Side-chain swaps in a minibinder against an immunoglobulin V-set domain

The target was an immunoglobulin V-set domain-containing protein from Catarrhini, the Old World monkeys and apes; the sequence used may be just one domain of it.

Target sequence: MGPLSASLLIFWNSPTTAQVTIEAQPTKVSEGKDVLLLVHNLPKNIAGYIWYKGQIMDLQHYITAYTTDTEMILFGPAYSGRETVYSNASLLIQSVTKNDTGSYTIQIIKRGHRTEGVTGHYTLY

Starting minibinder, 66 residues: MKKFIEELKKKFDKYIKENPKYFKKPYSESMLGLIFELFLNDNGLVEKVEKNAKEIFEAFKEVFGQ

The site lay across the target's β-strands, including I50, Y52, A65, T67, L74, Q107 and I109, and the surrounding loops carrying M57 to Y62, D69, G76, P77 and G112 to T115. The binder faced it mainly with helix 2, joined by the preceding loop and helix 4. All structures and outcomes here came from computation, and none was measured. Each round was built on and compared with the best design so far, called the baseline.

Round 1. The first swaps were S30D/V46I. S30, early in helix 2, lay against target A47, T67 and D69, hydrogen-bonding to D69 and the A47 backbone, while V46 in helix 3 grazed target R114. The variant ranked about the same and was not kept. In a shifted pose, D30 formed a salt bridge with target R111 but sat near the like charge of D69, so the two effects may have cancelled. I46 only brushed target T115.

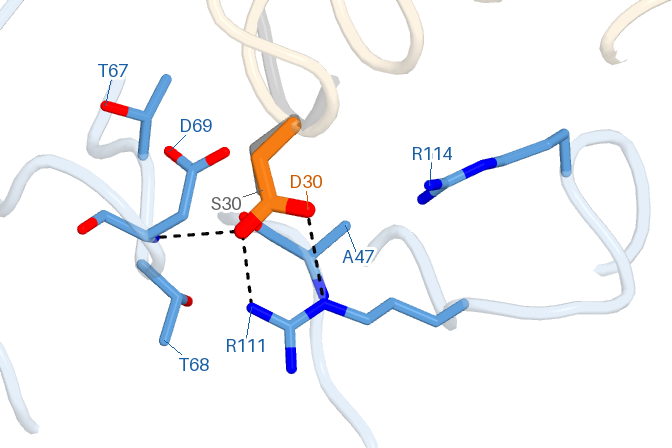
S30D among target A47, T67, D69 and R111, with the old side chain gray, the new one orange and target residues blue. Throughout, dashed lines are the polar contacts of just the one model drawn; the text follows the consensus of the predictions, so the two can differ.

Round 2. N19K/D42Q changed a loop asparagine that skimmed target L59 and a helix 2 aspartate that rested on L59 and hydrogen-bonded to its backbone, close to target D58. The calculation strongly disfavored the pair. No reliable pose emerged, so the loss could not be traced to either swap.

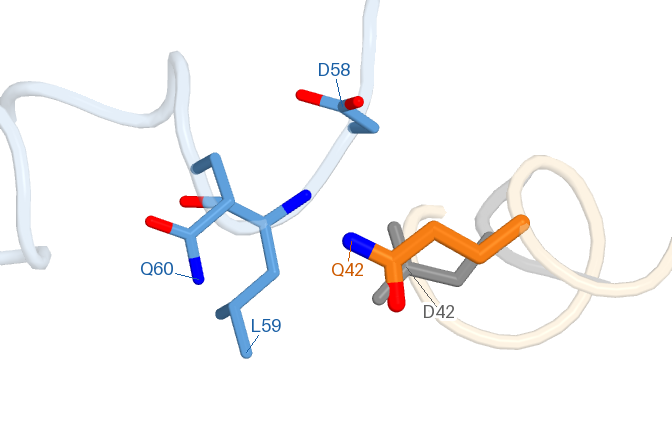
D42Q overlaid on the baseline pose, beside target D58, L59 and Q60.

Round 3. Both swaps in E37W/L40D fell in helix 2. E37 hydrogen-bonded to target Q107, touched I109 and made a salt bridge with R114; L40 had no lasting target contact. The result was a large predicted loss, with no dependable model of the complex. Tryptophan would forfeit the salt bridge and aspartate might destabilize the helix, but neither was tested alone.

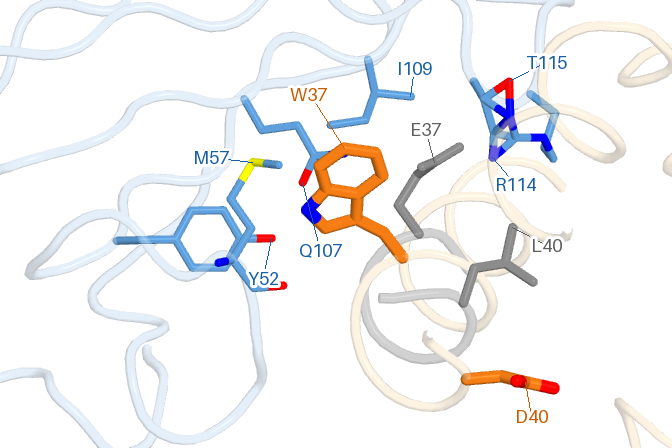
E37W/L40D placed on the baseline pose, with target Y52, Q107, I109 and R114.

Round 4. L34M/D42I replaced the helix 2 leucine lying on target G48, I50 and I109, along with the aspartate bonded to the target L59 backbone. This design was predicted to bind far worse and could not be placed with confidence. An isoleucine side chain cannot hydrogen-bond, and flexible methionine may have fitted the strands poorly; either could have contributed.

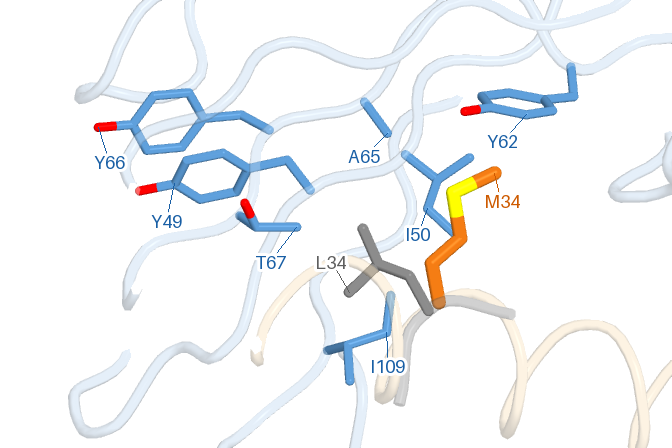
L34M superimposed on the baseline pose, near target I50, A65, T67 and I109.

Round 5. Next came F23I/N41V. F23, in the loop, leaned on target L59. N41, in helix 2, lay against target M57 and hydrogen-bonded to its backbone and to Y52 and Q107. The pair ranked far worse, and its pose was uncertain. Valine cannot reproduce the amide's hydrogen bonds, a plausible cause, although losing the aromatic ring may also have mattered.

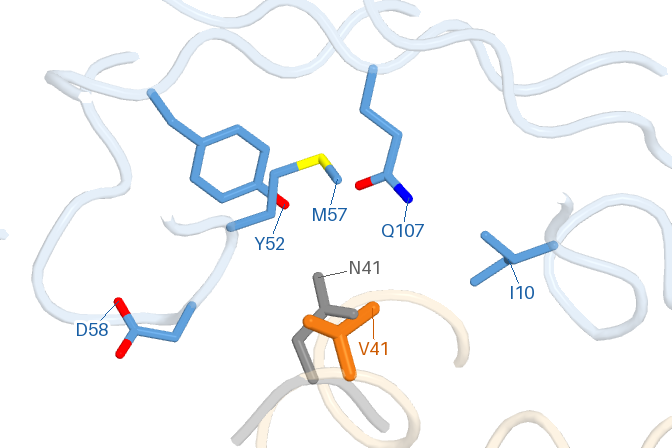
N41V with target Y52, M57, D58 and Q107.

Round 6. The single swap Y22R altered a loop tyrosine that rested on target G76 and P77. It was predicted to be severely damaging. There was no trustworthy pose to inspect, but aromatic rings sit well against glycine and proline, and a flexible, charged arginine was probably a poor substitute.

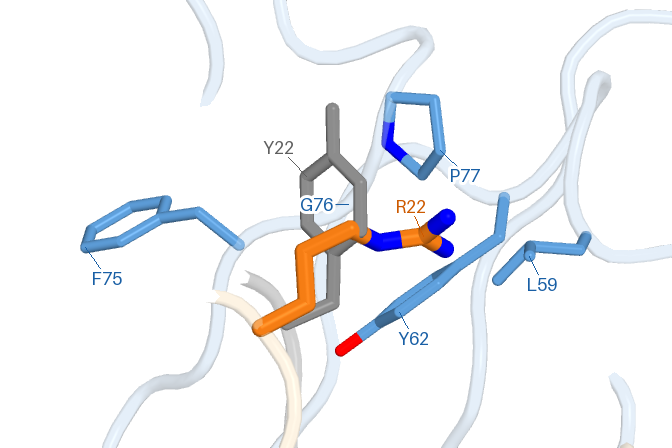
Y22R overlaid on the baseline pose, near target F75, G76 and P77.

Round 7. D42T changed only the aspartate that contacted target L59 and its backbone, next to D58. The calculation strongly favored it, and it became the baseline. T42 kept the hydrogen bond to the L59 backbone, and binder Y15 now also reached L59. Threonine probably relieved repulsion from target D58 while preserving that bond. Glutamine and isoleucine had also removed the charge, so a small polar group may be important, though both had come with a second swap.

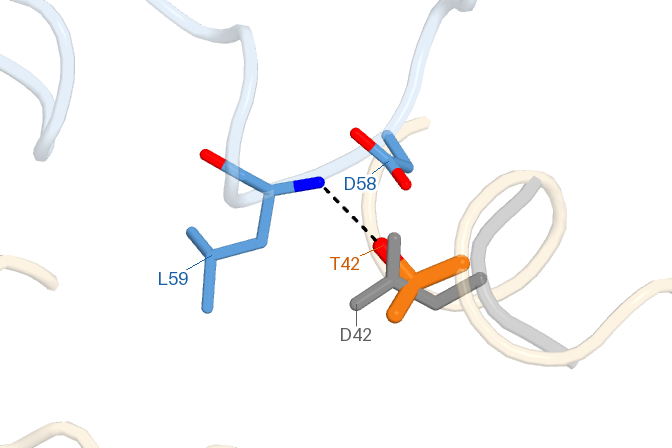
D42T beside target D58 and L59.

Round 8. Y15F/A53K involved the helix 1 tyrosine on target L59 and a helix 4 alanine against target R114 and T115. The variant ranked better, and both swaps were carried forward. F15 stayed on L59, while K53 only grazed target H113 and R114. Phenylalanine may suit a leucine neighbor, but the contacts did not clearly explain the gain or assign it to one swap.

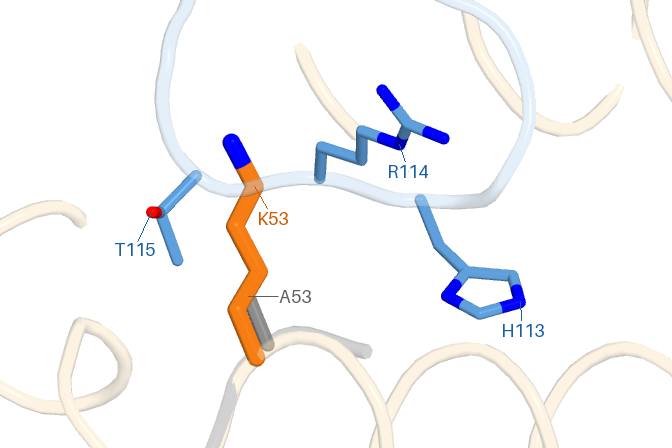
A53K near target H113, R114 and T115.

Round 9. N41L/T42I swapped neighbors in helix 2. In this baseline, N41 hydrogen-bonded to target Q107 and the M57 backbone, and T42 to the target L59 backbone. A large predicted loss followed, without a credible pose. The new side chains were of broadly similar size but nonpolar, suggesting that hydrogen bonding mattered at one or both positions.

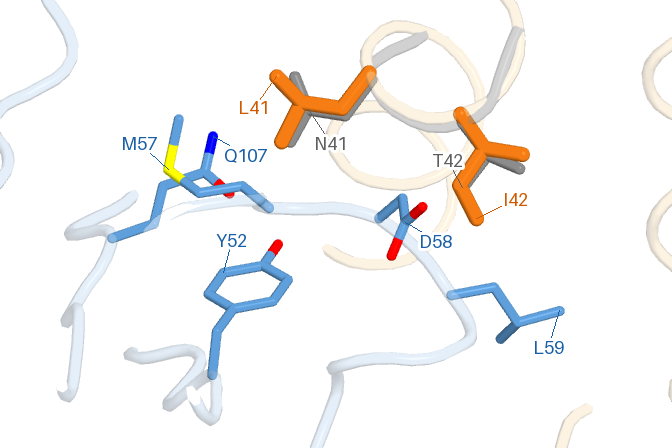
N41L/T42I placed on the baseline pose, with target Y52, M57, L59 and Q107.

Round 10. L38Y/F57Y replaced the helix 2 leucine nestled against target I50, Y52 and Y62 and a helix 4 phenylalanine touching target H113. It ranked far worse. The binding mode was unresolved; tyrosine may have been too bulky at position 38, though a cost from F57Y could not be excluded.

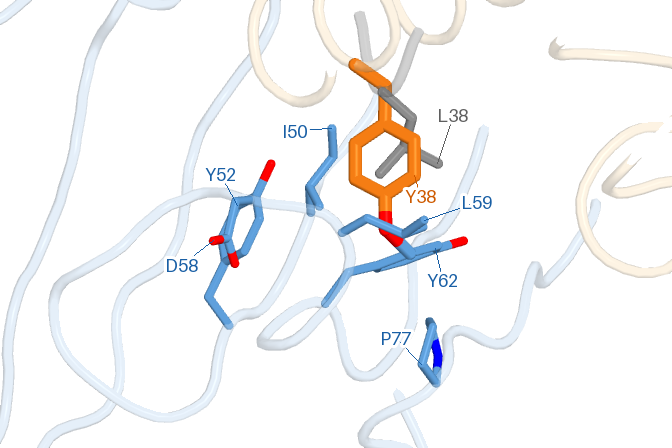
L38Y among target I50, Y52, L59 and Y62.

Round 11. In S28E/K54R, the original loop serine hydrogen-bonded to target D69, and the helix 4 lysine just reached target H113. The pair was strongly disfavored by the calculation and gave no reliable complex. Putting an acid beside target D69 seemed a likelier cause than the conservative change at position 54, but the two were not separated.

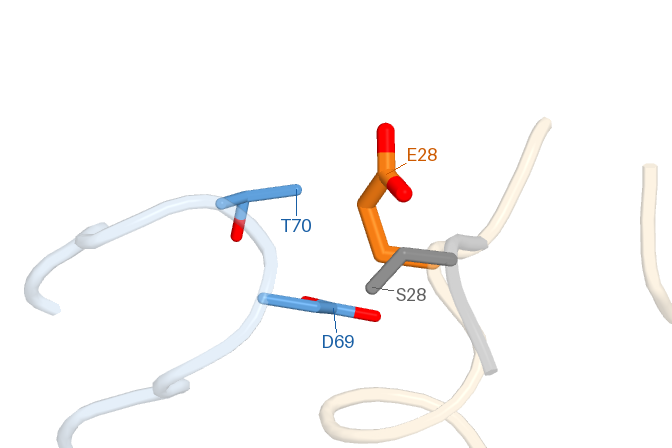
S28E superimposed on the baseline pose, beside target D69 and T70.

Round 12. E29F/K54F put rings in place of two charged residues, E29 at the start of helix 2 and K54 in helix 4, which lightly touched target D69 and H113, respectively. The swaps were predicted to be tolerated, ranking about level, and the baseline stood. F29 still only skimmed D69, while F54 lay against target R114. Both side chains were probably too peripheral to matter much.

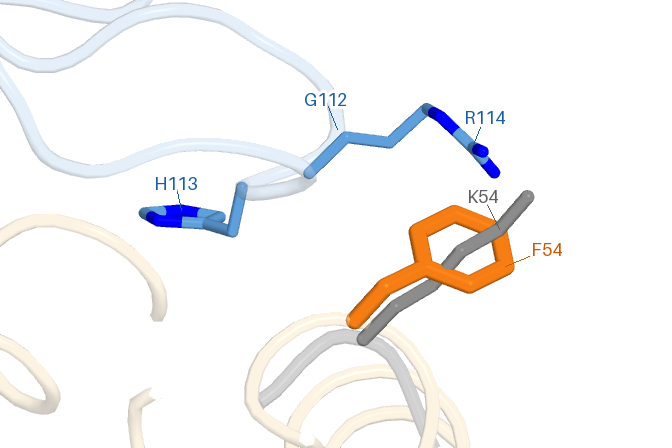
K54F with target G112, H113 and R114.

Round 13. T42Y/K53E exchanged the threonine bonded to the target L59 backbone and the lysine at the fringe of target H113 and R114. The variant was predicted to bind far worse. Y42 made no persistent target contact, and binder F57 came away from target H113, although E53 lay on R114 and hydrogen-bonded to the T115 backbone. Losing the threonine's hold on L59 probably outweighed those additions.

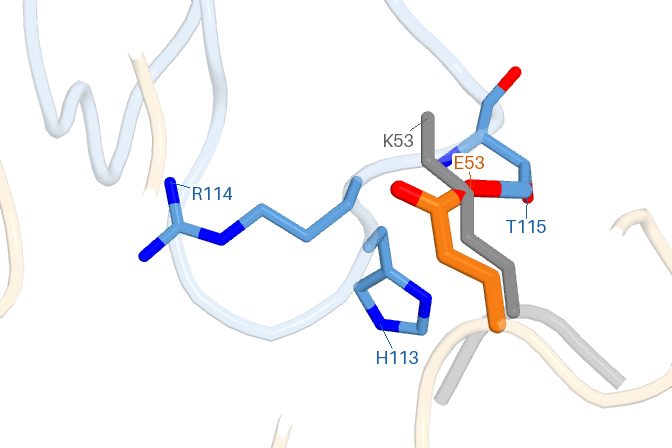
K53E beside target H113, R114 and T115.

Round 14. L38W, made alone, replaced the leucine against target I50, Y52 and Y62. It ranked far worse. W38 retained those neighbors, reached target A65 and hydrogen-bonded to Y52, but binder M31 lost its contact with target M72. The large ring may have disturbed the seating of helix 2 despite touching more of the target.

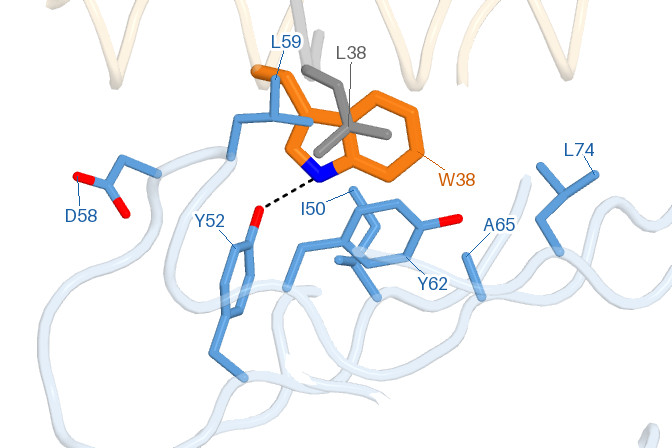
L38W among target I50, Y52, Y62 and A65.

Round 15. K9I/L34I changed a helix 1 lysine with no stable target contact and the leucine on target G48, I50 and I109. This brought a predicted gain and a new baseline. I34 kept I50 and I109 and traded G48 for target A65, T67 and L74, while binder S30 and M31 lost packing against target A47 and M72, respectively. The β-branched side chain may have fitted the strands better, though I9, still off the interface, could have helped through the binder's fold.

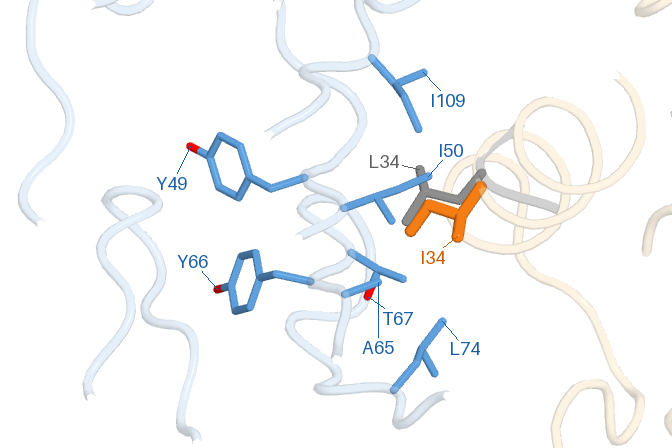
L34I with target I50, A65, T67, L74 and I109.

Round 16. L38S/K53H altered the leucine on target I50, Y52 and Y62 and the lysine grazing target H113 to T115. The calculation disfavored the pair, and it was dropped. S38 only brushed target L59, and binder I34 lost target I109. H53 settled against target R114 and T115, bonding to the latter's backbone, which apparently did not repay the lost hydrophobic packing.

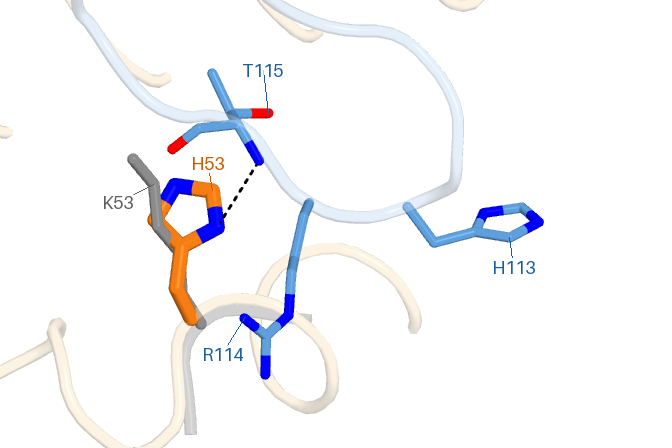
K53H near target H113, R114 and T115.

The best design was that of round 15, which carried K9I/Y15F/L34I/D42T/A53K. It ranked far better than the start and had a confidently predicted interface.

Final sequence: MKKFIEELIKKFDKFIKENPKYFKKPYSESMLGIIFELFLNTNGLVEKVEKNKKEIFEAFKEVFGQ

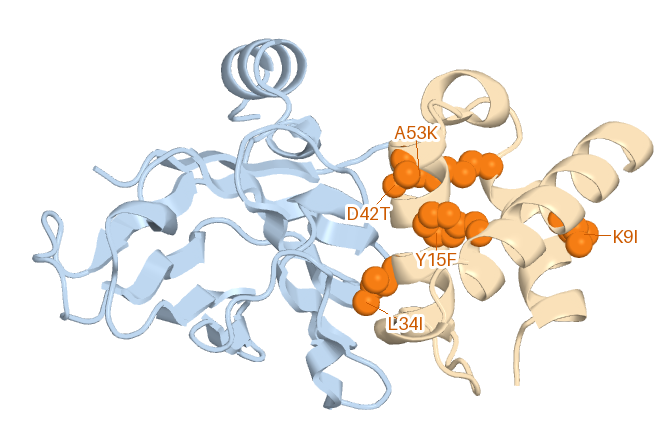
The final complex, with the target pale blue, the binder pale orange and side chains that differ from the start as orange spheres.

Overall, the predictions favored a helix 2 with a medium-sized aliphatic center: I34 on target I50, A65, T67, L74 and I109, L38 on target I50, Y52 and Y62, and M31 alongside on target L74. Polar residues flanked it. At one end, binder S28 and S30 hydrogen-bonded to target D69. Toward the other, E37 bonded to target Q107, N41 to target Y52, Q107 and the M57 backbone, and the small, neutral T42 to the target L59 backbone. Aromatic residues lined the rim, with F15 and F23 on target L59, Y22 on target G76 and P77, and F57 on target H113, while binder positions 29 and 54 appeared permissive.

On the binder, the predictions argued most directly against aspartate at 42, tryptophan at 38 and arginine at 22. Paired swaps also suggested avoiding an acid at 28, tryptophan at 37, serine or tyrosine at 38, and nonpolar or bulky side chains at 41 and 42.